# Fitting a minibinder to a STAS domain

An arginine juts from a helix on the target, a STAS domain-containing protein from Cerasicoccus, with serines to one side and a patch of leucine, alanine and methionine nearby. A 94-residue minibinder covers this site with a strand and two helices. All structures and effects on binding here are estimates from a structure prediction model, not measurements.

Target: MSTEHFTVQDLENGRLILLQGQLHAAACGSMNDDLLAVCEETDGPVTFDLGGVSFVASSFLRTVLTVNRAKARDAGFAIINVQPEVKKVFKMAGLWDALGMSKTN

Starting binder: MIKIEEIEKTDAFKEALEFIKGKPIKYFRAFFEYKGYEFVIYLAEVEKDGKVSLAVVIDKKNPKPKPYYFDPDATLEEVLEDVEEIIKLDLELQ

Modelled complex:
Amino acid sequence: MSTEHFTVQDLENGRLILLQGQLHAAACGSMNDDLLAVCEETDGPVTFDLGGVSFVASSFLRTVLTVNRAKARDAGFAIINVQPEVKKVFKMAGLWDALGMSKTN
Amino acid sequence: MIKIEEIEKTDAFKEALEFIKGKPIKYFRAFFEYKGYEFVIYLAEVEKDGKVSLAVVIDKKNPKPKPYYFDPDATLEEVLEDVEEIIKLDLELQ
């Protein structure tokens, strides 16, 4: 599946989700239901690659937290390639360490 | 529904306003309780390339401020609803 804001790569075990652009509230409103659906379609781990993402609004943080709740304990959830300004958003919200991002970035 | 009260300036937004480089217009406060945890939610309307909304959440038991950023077309009611959901998810993550 591919949209303006993300591309899905099916792996032997799970999915890699390549996100791109500025994930402001309008972008999140158009993509979040589809993003949640593609995460739910696999029983395997999910990885978000944020290498193409230059900004995130808090609606995206809500979606990340929702996916983490669904995946982290059993199949696995990781976030990689986070740009410096986006890292600041996660750190100010107190989520950088809690989501394991210090270990995967 | 959580009651929103307009307030005068608060220091709760200092770091968040410096990050977005925005000018505050109005400040609000709401209280939220969930599973025995008590939160103060500070809200601001901020001028930055149009009006934006900013929320800062303070857990009364662990009072480090946590800021959240919303685009200009979000109403205060919409911001509060998102913040409430984020608080619930964050508590489960802890």
């Amino acid at each position: 599946m591919s949209t303006e804001h993300f591309t899905v790569q099916d792996l032997e075990n799970g999915r890699l989700i390549l996100l791109q652009g500025q994930l402001h509230a309008a972008a999140c409103g158009s993509m979040n239901d589809d993003l949640l659906a593609v995460c739910e379609e696999t029983d395997g781990p999910v990885t978000f690659d944020l290498g193409g993402v230059s900004f995130v609004a808090s609606s995206f943080l809500r979606t990340v937290l929702t996916v983490n709740r669904a995946k982290a304990r059993d199949a696995g959830f990781a976030i990689i390639n986070v740009q410096p300004e986006v890292k600041k958003v996660f750190k100010m919200a107190g989520l950088w360490d809690a989501l394991g991002m210090s270990k995967t970035n | 529904m959580i009651k929103i009260e307009e307030i005068e300036k608060t220091d709760a937004f200092k770091e968040a306003l410096e990050f977005i480089k925005g000018k505050p217009i109005k400040y609000f406060r709401a209280f939220f309780e969930y599973k025995g945890y008590e939160f103060v939610i500070y809200l601001a309307e901020v001028e930055k390339d149009g009006k934006v909304s900013l929320a800062v959440v303070i857990d009364k038991k662990n009072p480090k401020p946590k800021p959240y950023y919303f685009d200009p077309d979000a109403t205060l009611e919409e911001v509060l609803e998102d913040v409430e959901e984020i608080i619930k998810l964050d508590l489960e993550l802890q």

Every substitution is in the binder, and each mutant is made from and compared with the working design, the best so far.

## Strand 4 and helix 2

What happens with p.Ala16Val in helix 1, p.Tyr68Gln and p.Tyr69Trp in strand 4, and p.Leu89Tyr in helix 2?

Prediction: The modelled interaction gets much weaker, with no dependable placement on the target. Binder Ala16 has no steady contact, but Tyr68 rests on target Ser58, Leu61 and Ala93, binder Tyr69 pairs its backbone with target Ser58, and binder Leu89 lies against target Leu65 and Arg69. Losing a ring at 68 or crowding the other sites could be responsible.

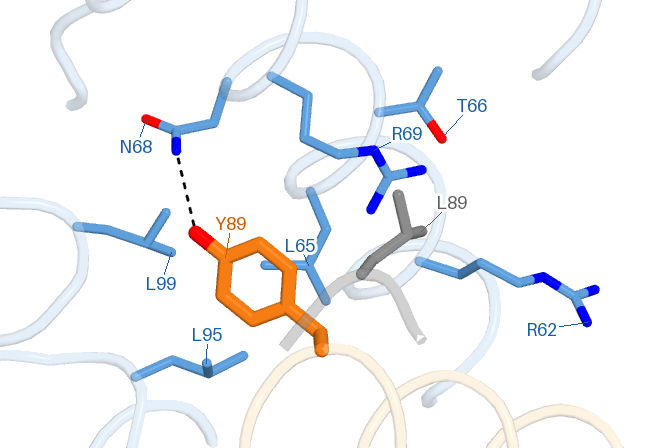
Here p.Leu89Tyr sits near target Leu65 and Arg69, with the old side chain gray, the new one orange and target residues blue. Each close-up shows one of several predicted models, with close polar atoms joined by dashes; only those that persist from model to model count as bonds in the text.

How does the binder fare with p.Tyr68Gln, p.Tyr69Glu, p.Glu85Arg and p.Glu92Gly?

Prediction: This mutant is expected to diminish binding sharply, and its position becomes uncertain. Besides removing strand rings, it puts a positive charge where binder Glu85 lies against target Arg62, and deletes binder Glu92's salt bridge to target Arg69. Either could be costly on a positively charged helix.

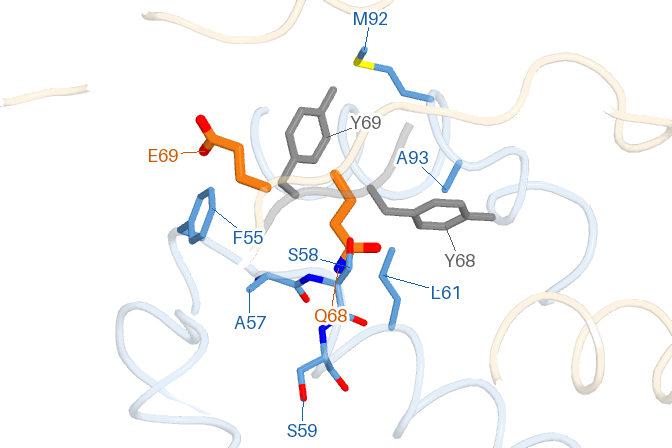
Laid onto the working design's pose, p.Tyr68Gln and p.Tyr69Glu appear with target Ser58, Leu61 and Ala93.

What about p.Lys66Met in strand 4 with p.Asp82Gly, p.Leu89Ile and p.Leu93Val in helix 2?

Prediction: Modelled binding is far weaker, without a reliable complex. In the working design, Lys66 touches target Ala93, binder Asp82 forms a salt bridge with target Arg62, and binder Leu93 reaches target Ala98 and Leu99. Glycine cannot keep that bridge, and glycine, isoleucine and valine all suit helices less well than leucine does.

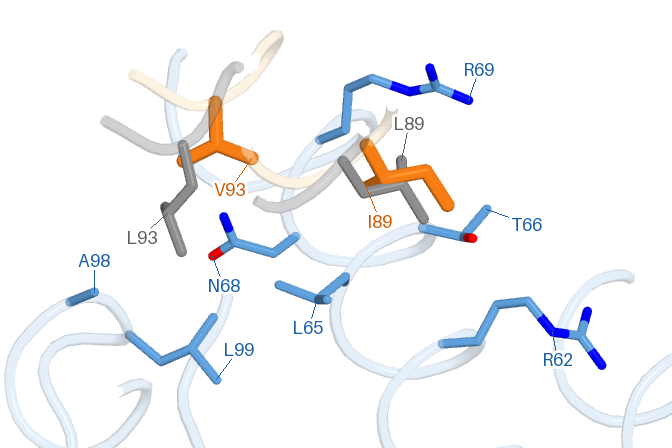
On the working design's pose, p.Leu93Val and p.Leu89Ile are shown near target Leu65, Arg69 and Leu99.

What follows from p.Pro65Phe, in the loop before strand 4, and p.Ile86Glu in helix 2?

Prediction: The pair is predicted to diminish binding greatly, leaving no credible arrangement. Binder Pro65 only grazes target Met92, whereas binder Ile86 sits against target Ser58 and Arg62. Glutamate might seem a natural partner for arginine, but burying its charge may cost more than pairing returns.

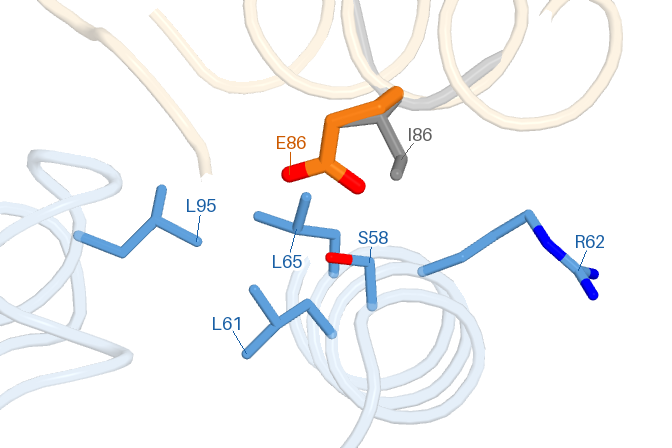
Overlaid on the working design's pose, p.Ile86Glu appears among target Ser58, Leu61, Arg62 and Leu65.

Where do p.Phe70Tyr, p.Asp82Asn, p.Glu85His and p.Leu93Asn lead?

Prediction: The modelled interaction becomes much weaker, and the docking is unresolved. Binder Phe70, which covers target Ser58, gains a hydroxyl, the acids beside target Arg62 lose their charge, and a polar amide replaces the leucine touching target Leu99. Their separate costs are unknown.

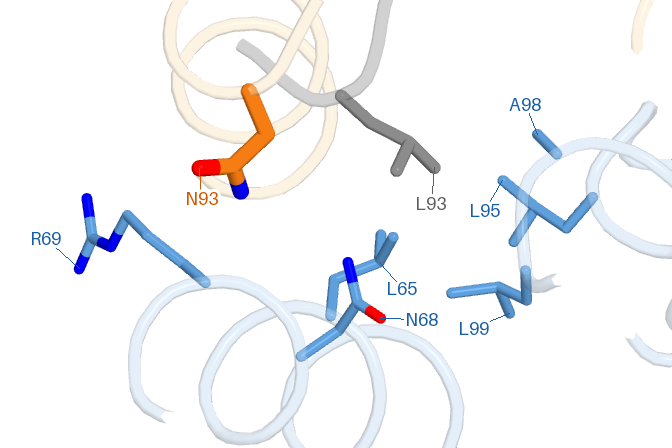
Placed on the working design's pose, p.Leu93Asn is drawn with target Leu65, Ala98 and Leu99.

And if the substitutions are p.Tyr68Asn and p.Leu93Trp?

Prediction: Binding is expected to diminish steeply, again with no trustworthy pose. Asparagine is probably too small and polar to cover target Leu61 and Ala93 as tyrosine does, while tryptophan may be too bulky beside target Ala98 and Leu99. The starting binder remains the working design.

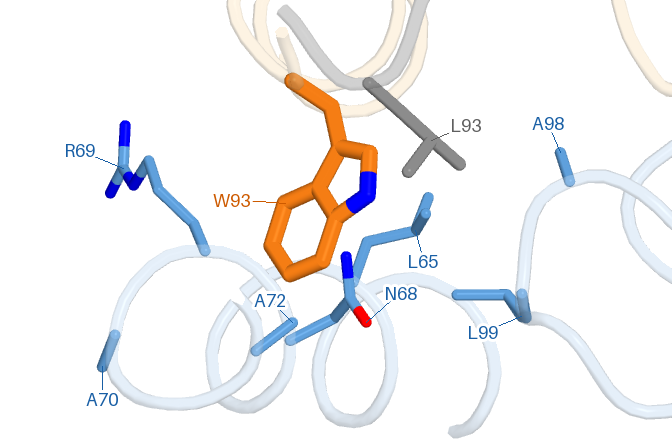
Superimposed on the working design's pose, p.Leu93Trp is shown near target Arg69, Ala98 and Leu99.

## Strand 4 and its neighbours

What comes of p.Lys66Ile and p.Tyr69Phe, both in strand 4?

Prediction: The modelled interaction gets stronger, and this mutant becomes the working design. Binder Ile66 still touches target Ala93. Binder Phe69 keeps the backbone hydrogen bonding to target Ser58 and now also rests on Met92. Target Ser59 gains packing from binder Phe70 and Asp82, and a hydrogen bond from the latter. Shedding a charge and a hydroxyl plausibly suits the nonpolar patch, though neither substitution can be credited alone.

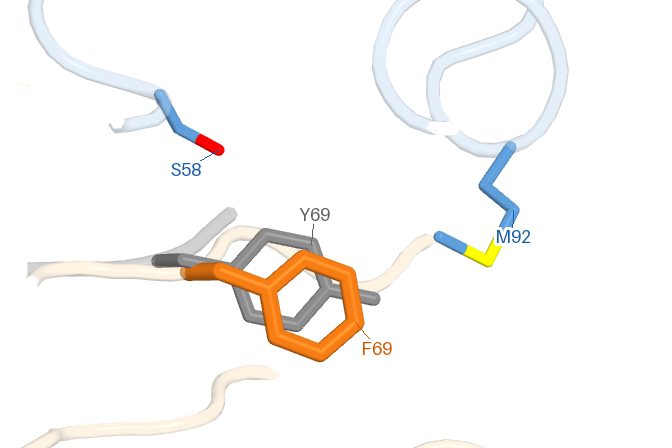
The substitution p.Tyr69Phe is shown with target Ser58 and Met92.

How about p.Asp71Leu, just past the strand, with p.Leu89Gln, p.Asp90Val and p.Glu92Trp?

Prediction: A large drop in binding is predicted, with no settled orientation. The mutant gives up binder Asp71 against target His24, the leucine spanning target Leu65, Thr66 and Arg69, and the salt bridge to that arginine. Binder Asp90 merely brushes target Leu65 and Leu95, so has less to lose.

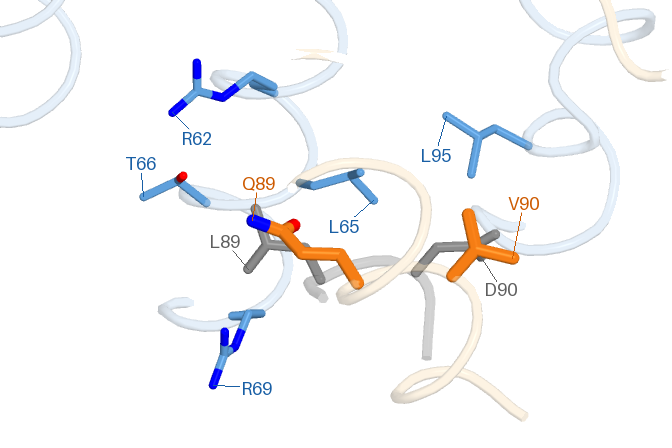
The substitutions p.Leu89Gln and p.Asp90Val appear with target Leu65, Thr66, Arg69 and Leu95.

What do p.Pro67Ala, p.Tyr68Glu, p.Glu85Ile and p.Leu89Tyr do together?

Prediction: They make the modelled interaction far weaker, and no convincing complex forms. Binder Pro67 normally lies on target Met92. Along with trimming it, the mutant puts a charge where a ring covers target Leu61, removes an acid beside target Arg62 and adds bulk by Leu65. Any of these could contribute.

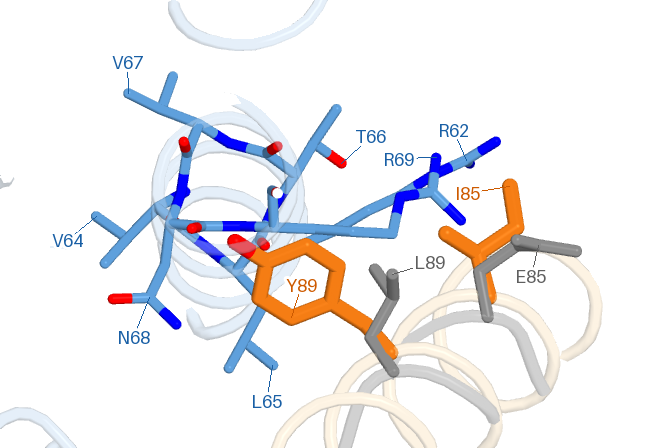
Set onto the working design's pose, p.Leu89Tyr and p.Glu85Ile are drawn with target Arg62, Leu65 and Arg69.

## Around target Arg62 and Ser59

What is the effect of p.Asp82His with p.Glu85Ala?

Prediction: Binding is predicted to diminish greatly, and the binder's placement is doubtful. Its Asp82 hydrogen-bonds to target Ser59 and pairs with Arg62, which binder Glu85 also touches. Both substitutions remove negative charge here, suggesting that the arginine favors acidic company.

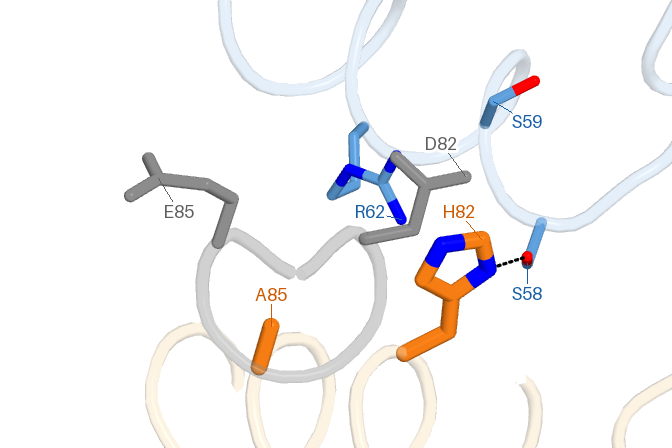
The substitutions p.Asp82His and p.Glu85Ala are shown beside target Ser58, Ser59 and Arg62.

What if p.Pro72Gln, in the loop after strand 4, accompanies p.Glu85Tyr?

Prediction: The modelled interaction gets much weaker, with no firm pose. Binder Pro72 has no lasting target contact, so suspicion falls on replacing the glutamate against target Arg62. Aromatic rings can stack on arginine, but offer no opposite charge.

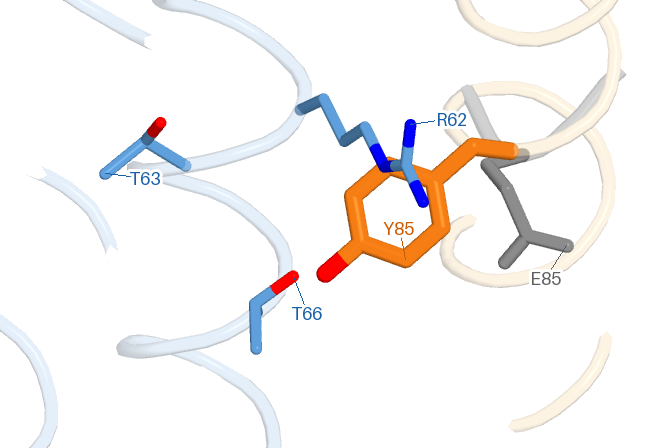
Mapped onto the working design's pose, p.Glu85Tyr appears near target Arg62, Thr63 and Thr66.

How does a mutant with p.Ala12Gly, p.Ile66Lys, p.Phe70Gly and p.Leu80Ile compare?

Prediction: Modelled binding is weaker. Binder positions 12 and 80 stay clear of the target, and the restored Lys66 still touches target Ala93. Binder Gly70, however, loses the ring's contact with target Ser58 and Ser59, while binder Tyr68 leaves target Ser58 and binder Asp82 loses its hydrogen bond to target Ser59. New packing on target Ala25, Ser58 and Leu65 apparently does not compensate. The missing ring may matter, but the return to lysine confounds that reading.

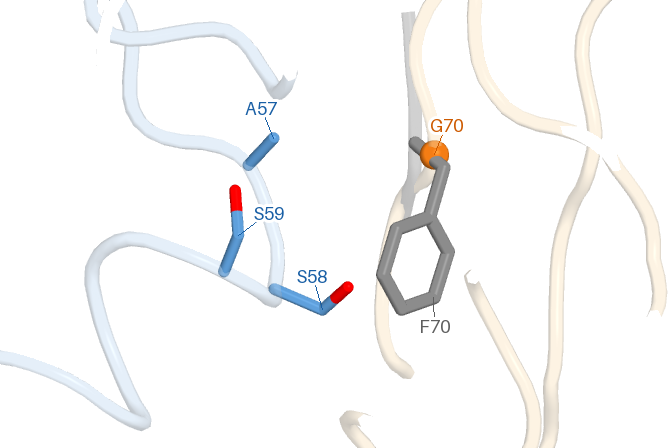
The substitution p.Phe70Gly is shown with target Ala57, Ser58 and Ser59.

What results from p.Phe19Ile in helix 1 and p.Ile86Asp in helix 2?

Prediction: These are expected to diminish binding severely, leaving the docking uncertain. Binder Phe19 lies on target Met92, and binder Ile86 now rests on target Leu61 and Arg62. As with glutamate earlier, an acid at 86 may be poorly accommodated, though the lost ring at 19 could also count.

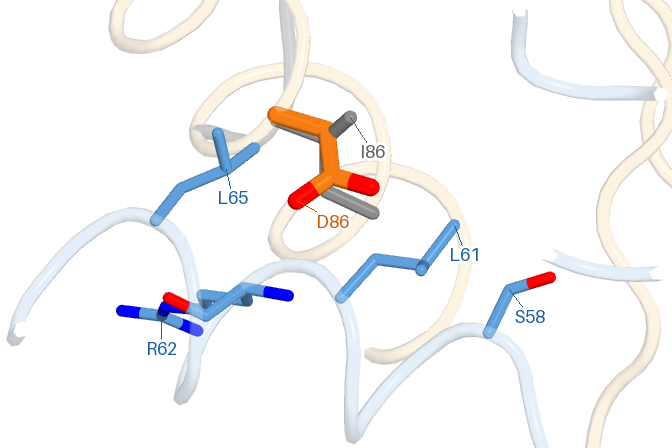
Transferred onto the working design's pose, p.Ile86Asp appears among target Leu61, Arg62 and Leu65.

And p.Asp71Ile combined with p.Leu89Arg?

Prediction: The modelled interaction is far weaker, and no reliable arrangement emerges. Isoleucine removes a polar partner for target His24. Arginine brings positive charge to a spot on target Leu65, between Arg62 and Arg69, where repulsion seems likely.

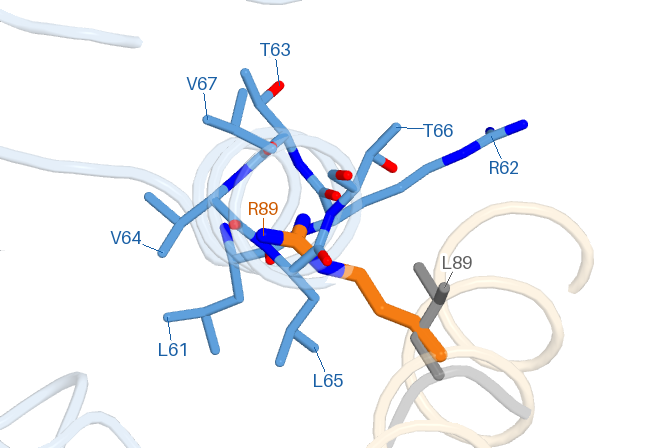
On the working design's pose, p.Leu89Arg is drawn with target Arg62, Leu65 and Thr66.

## Around target Met92

What happens with p.Phe19Tyr, p.Glu33Ser in strand 1, p.Pro72Gln and p.Asp90Lys?

Prediction: This mutant is predicted to boost binding greatly and becomes the working design. Binder Tyr19 keeps target Met92 and adds Lys88. Binder Lys90 reaches much further than aspartate, lying along target Leu95 and hydrogen-bonding to the backbone of Ala93. Binder Leu93 shifts from target Ala98 and Leu99 to Leu65.

Binder Ser33 and Gln72 make no steady contacts, so Tyr19 and Lys90 are the likelier contributors, although neither is isolated. Carrying p.Pro72Gln forward also strengthens the suspicion that p.Glu85Tyr caused the earlier predicted loss.

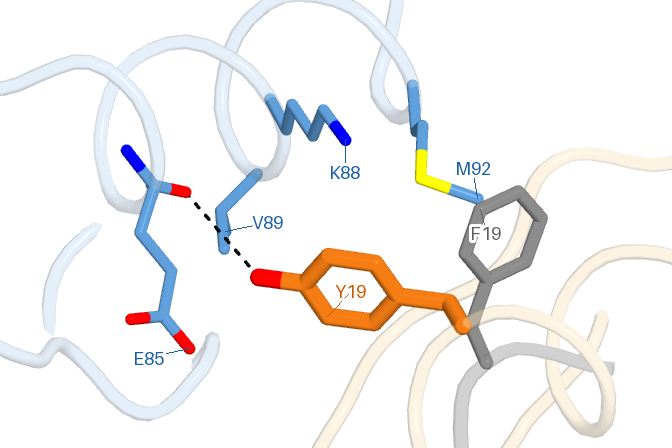
The substitution p.Phe19Tyr is shown with target Glu85, Lys88, Val89 and Met92.

Where do p.Glu15Phe, p.Phe69His, p.Phe70Trp and p.Ile86Met leave the binder?

Prediction: The modelled interaction gets weaker. Binder His69 keeps its backbone pairing with target Ser58 and gains Phe55, Val89 and a hydrogen bond to the Val56 backbone. Binder Trp70 hydrogen-bonds to target Ser59, and binder Met86 spreads over target Leu61, Arg62 and Leu65. Yet binder positions 15, 19 and 69 all let go of target Met92, and binder Tyr19 also leaves target Lys88. Uncovering the methionine may outweigh the gains.

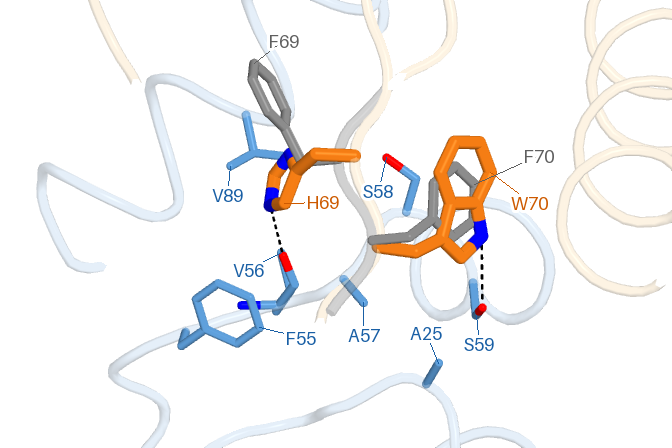
The substitutions p.Phe69His and p.Phe70Trp appear with target Phe55, Val56, Ser58, Ser59 and Val89.

What about p.Ser53Leu in strand 3 with p.Pro67Phe in strand 4?

Prediction: Binding is expected to diminish sharply. Binder position 53 stays out of contact. Binder Phe67 still rests on target Met92 and adds a backbone hydrogen bond to it; unlike proline, it has an amide hydrogen to donate. Meanwhile binder Asp82 loses packing on target Ser59, and binder Leu93 loses target Leu65. These modest shifts hardly explain so large a drop.

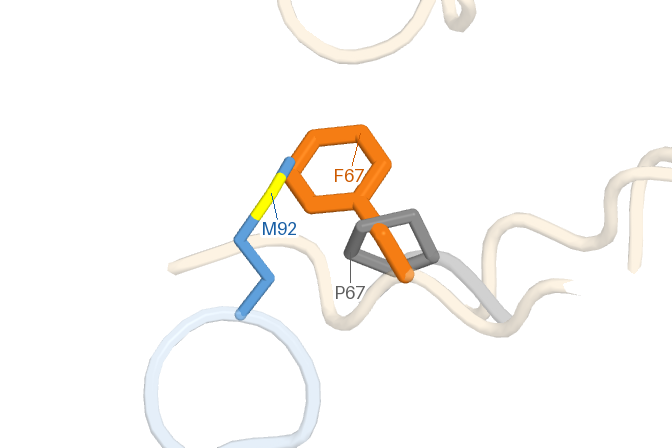
The substitution p.Pro67Phe, from the mutant with p.Ser53Leu, is shown against target Met92.

How does p.Pro67Phe fare alongside p.Lys64Asn, in the preceding loop?

Prediction: The modelled interaction again gets much weaker. Binder position 64 makes no steady contact, and Phe67 forms the same backbone bond. Binder Asp82 again loses packing on target Ser59, and binder Glu15 leaves target Met92. With different partners giving similar results, p.Pro67Phe is the probable cause, perhaps because proline holds the strand in a shape that suits the wider interface.

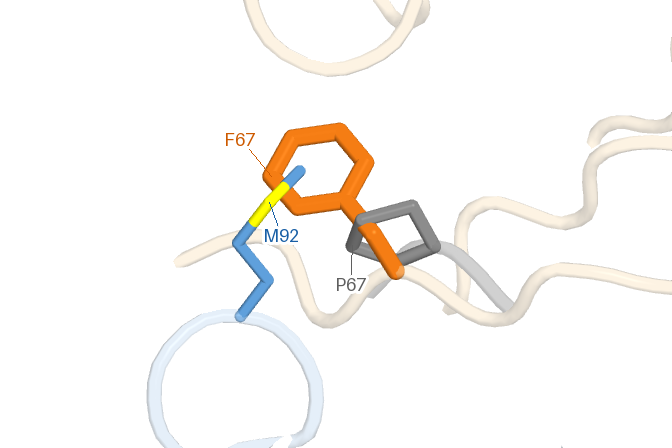
The substitution p.Pro67Phe, from the mutant with p.Lys64Asn, is shown against target Met92.

## What this target wants

The best design carries p.Phe19Tyr, p.Glu33Ser, p.Lys66Ile, p.Tyr69Phe, p.Pro72Gln and p.Asp90Lys. Its interface is confidently modelled, and it is predicted to bind much more strongly than the starting binder.

Final binder: MIKIEEIEKTDAFKEALEYIKGKPIKYFRAFFSYKGYEFVIYLAEVEKDGKVSLAVVIDKKNPKPIPYFFDQDATLEEVLEDVEEIIKLKLELQ

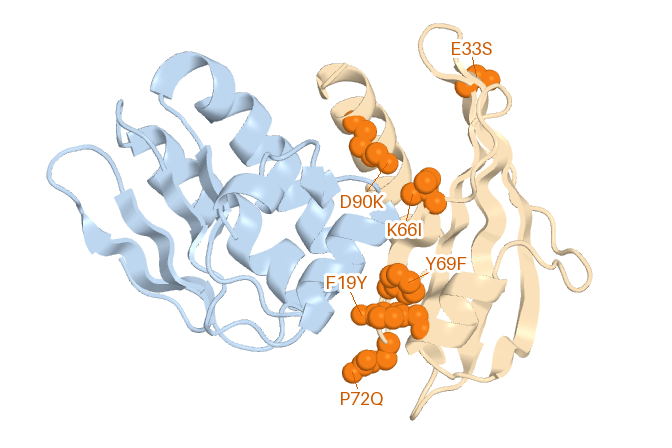
The whole final complex is shown with the target pale blue, the binder pale orange and side chains that differ from the start as orange spheres.

Although every mutant combines substitutions, the predictions favor a consistent pattern. The binder's strand should pair its backbone with target Ser58 at position 69, with aromatic rings at 68 to 70 and Ile66 by target Ala93. Target Met92 is best kept covered by binder Glu15, Tyr19, Pro67 and Phe69, and target His24 and Ala25 met by binder Asp71.

On helix 2, the predictions favor acids at binder positions 82 and 85 for target Arg62, and at 92 for target Arg69. Between and beside them belong nonpolar Ile86, Leu89 and Leu93, with a long lysine at 90 reaching the backbone of target Ala93.

They argue against removing those acids, placing charge at binder 86 or 89, shrinking the rings at 68 or 70, and trading Pro67 for phenylalanine, even when that trade adds a hydrogen bond.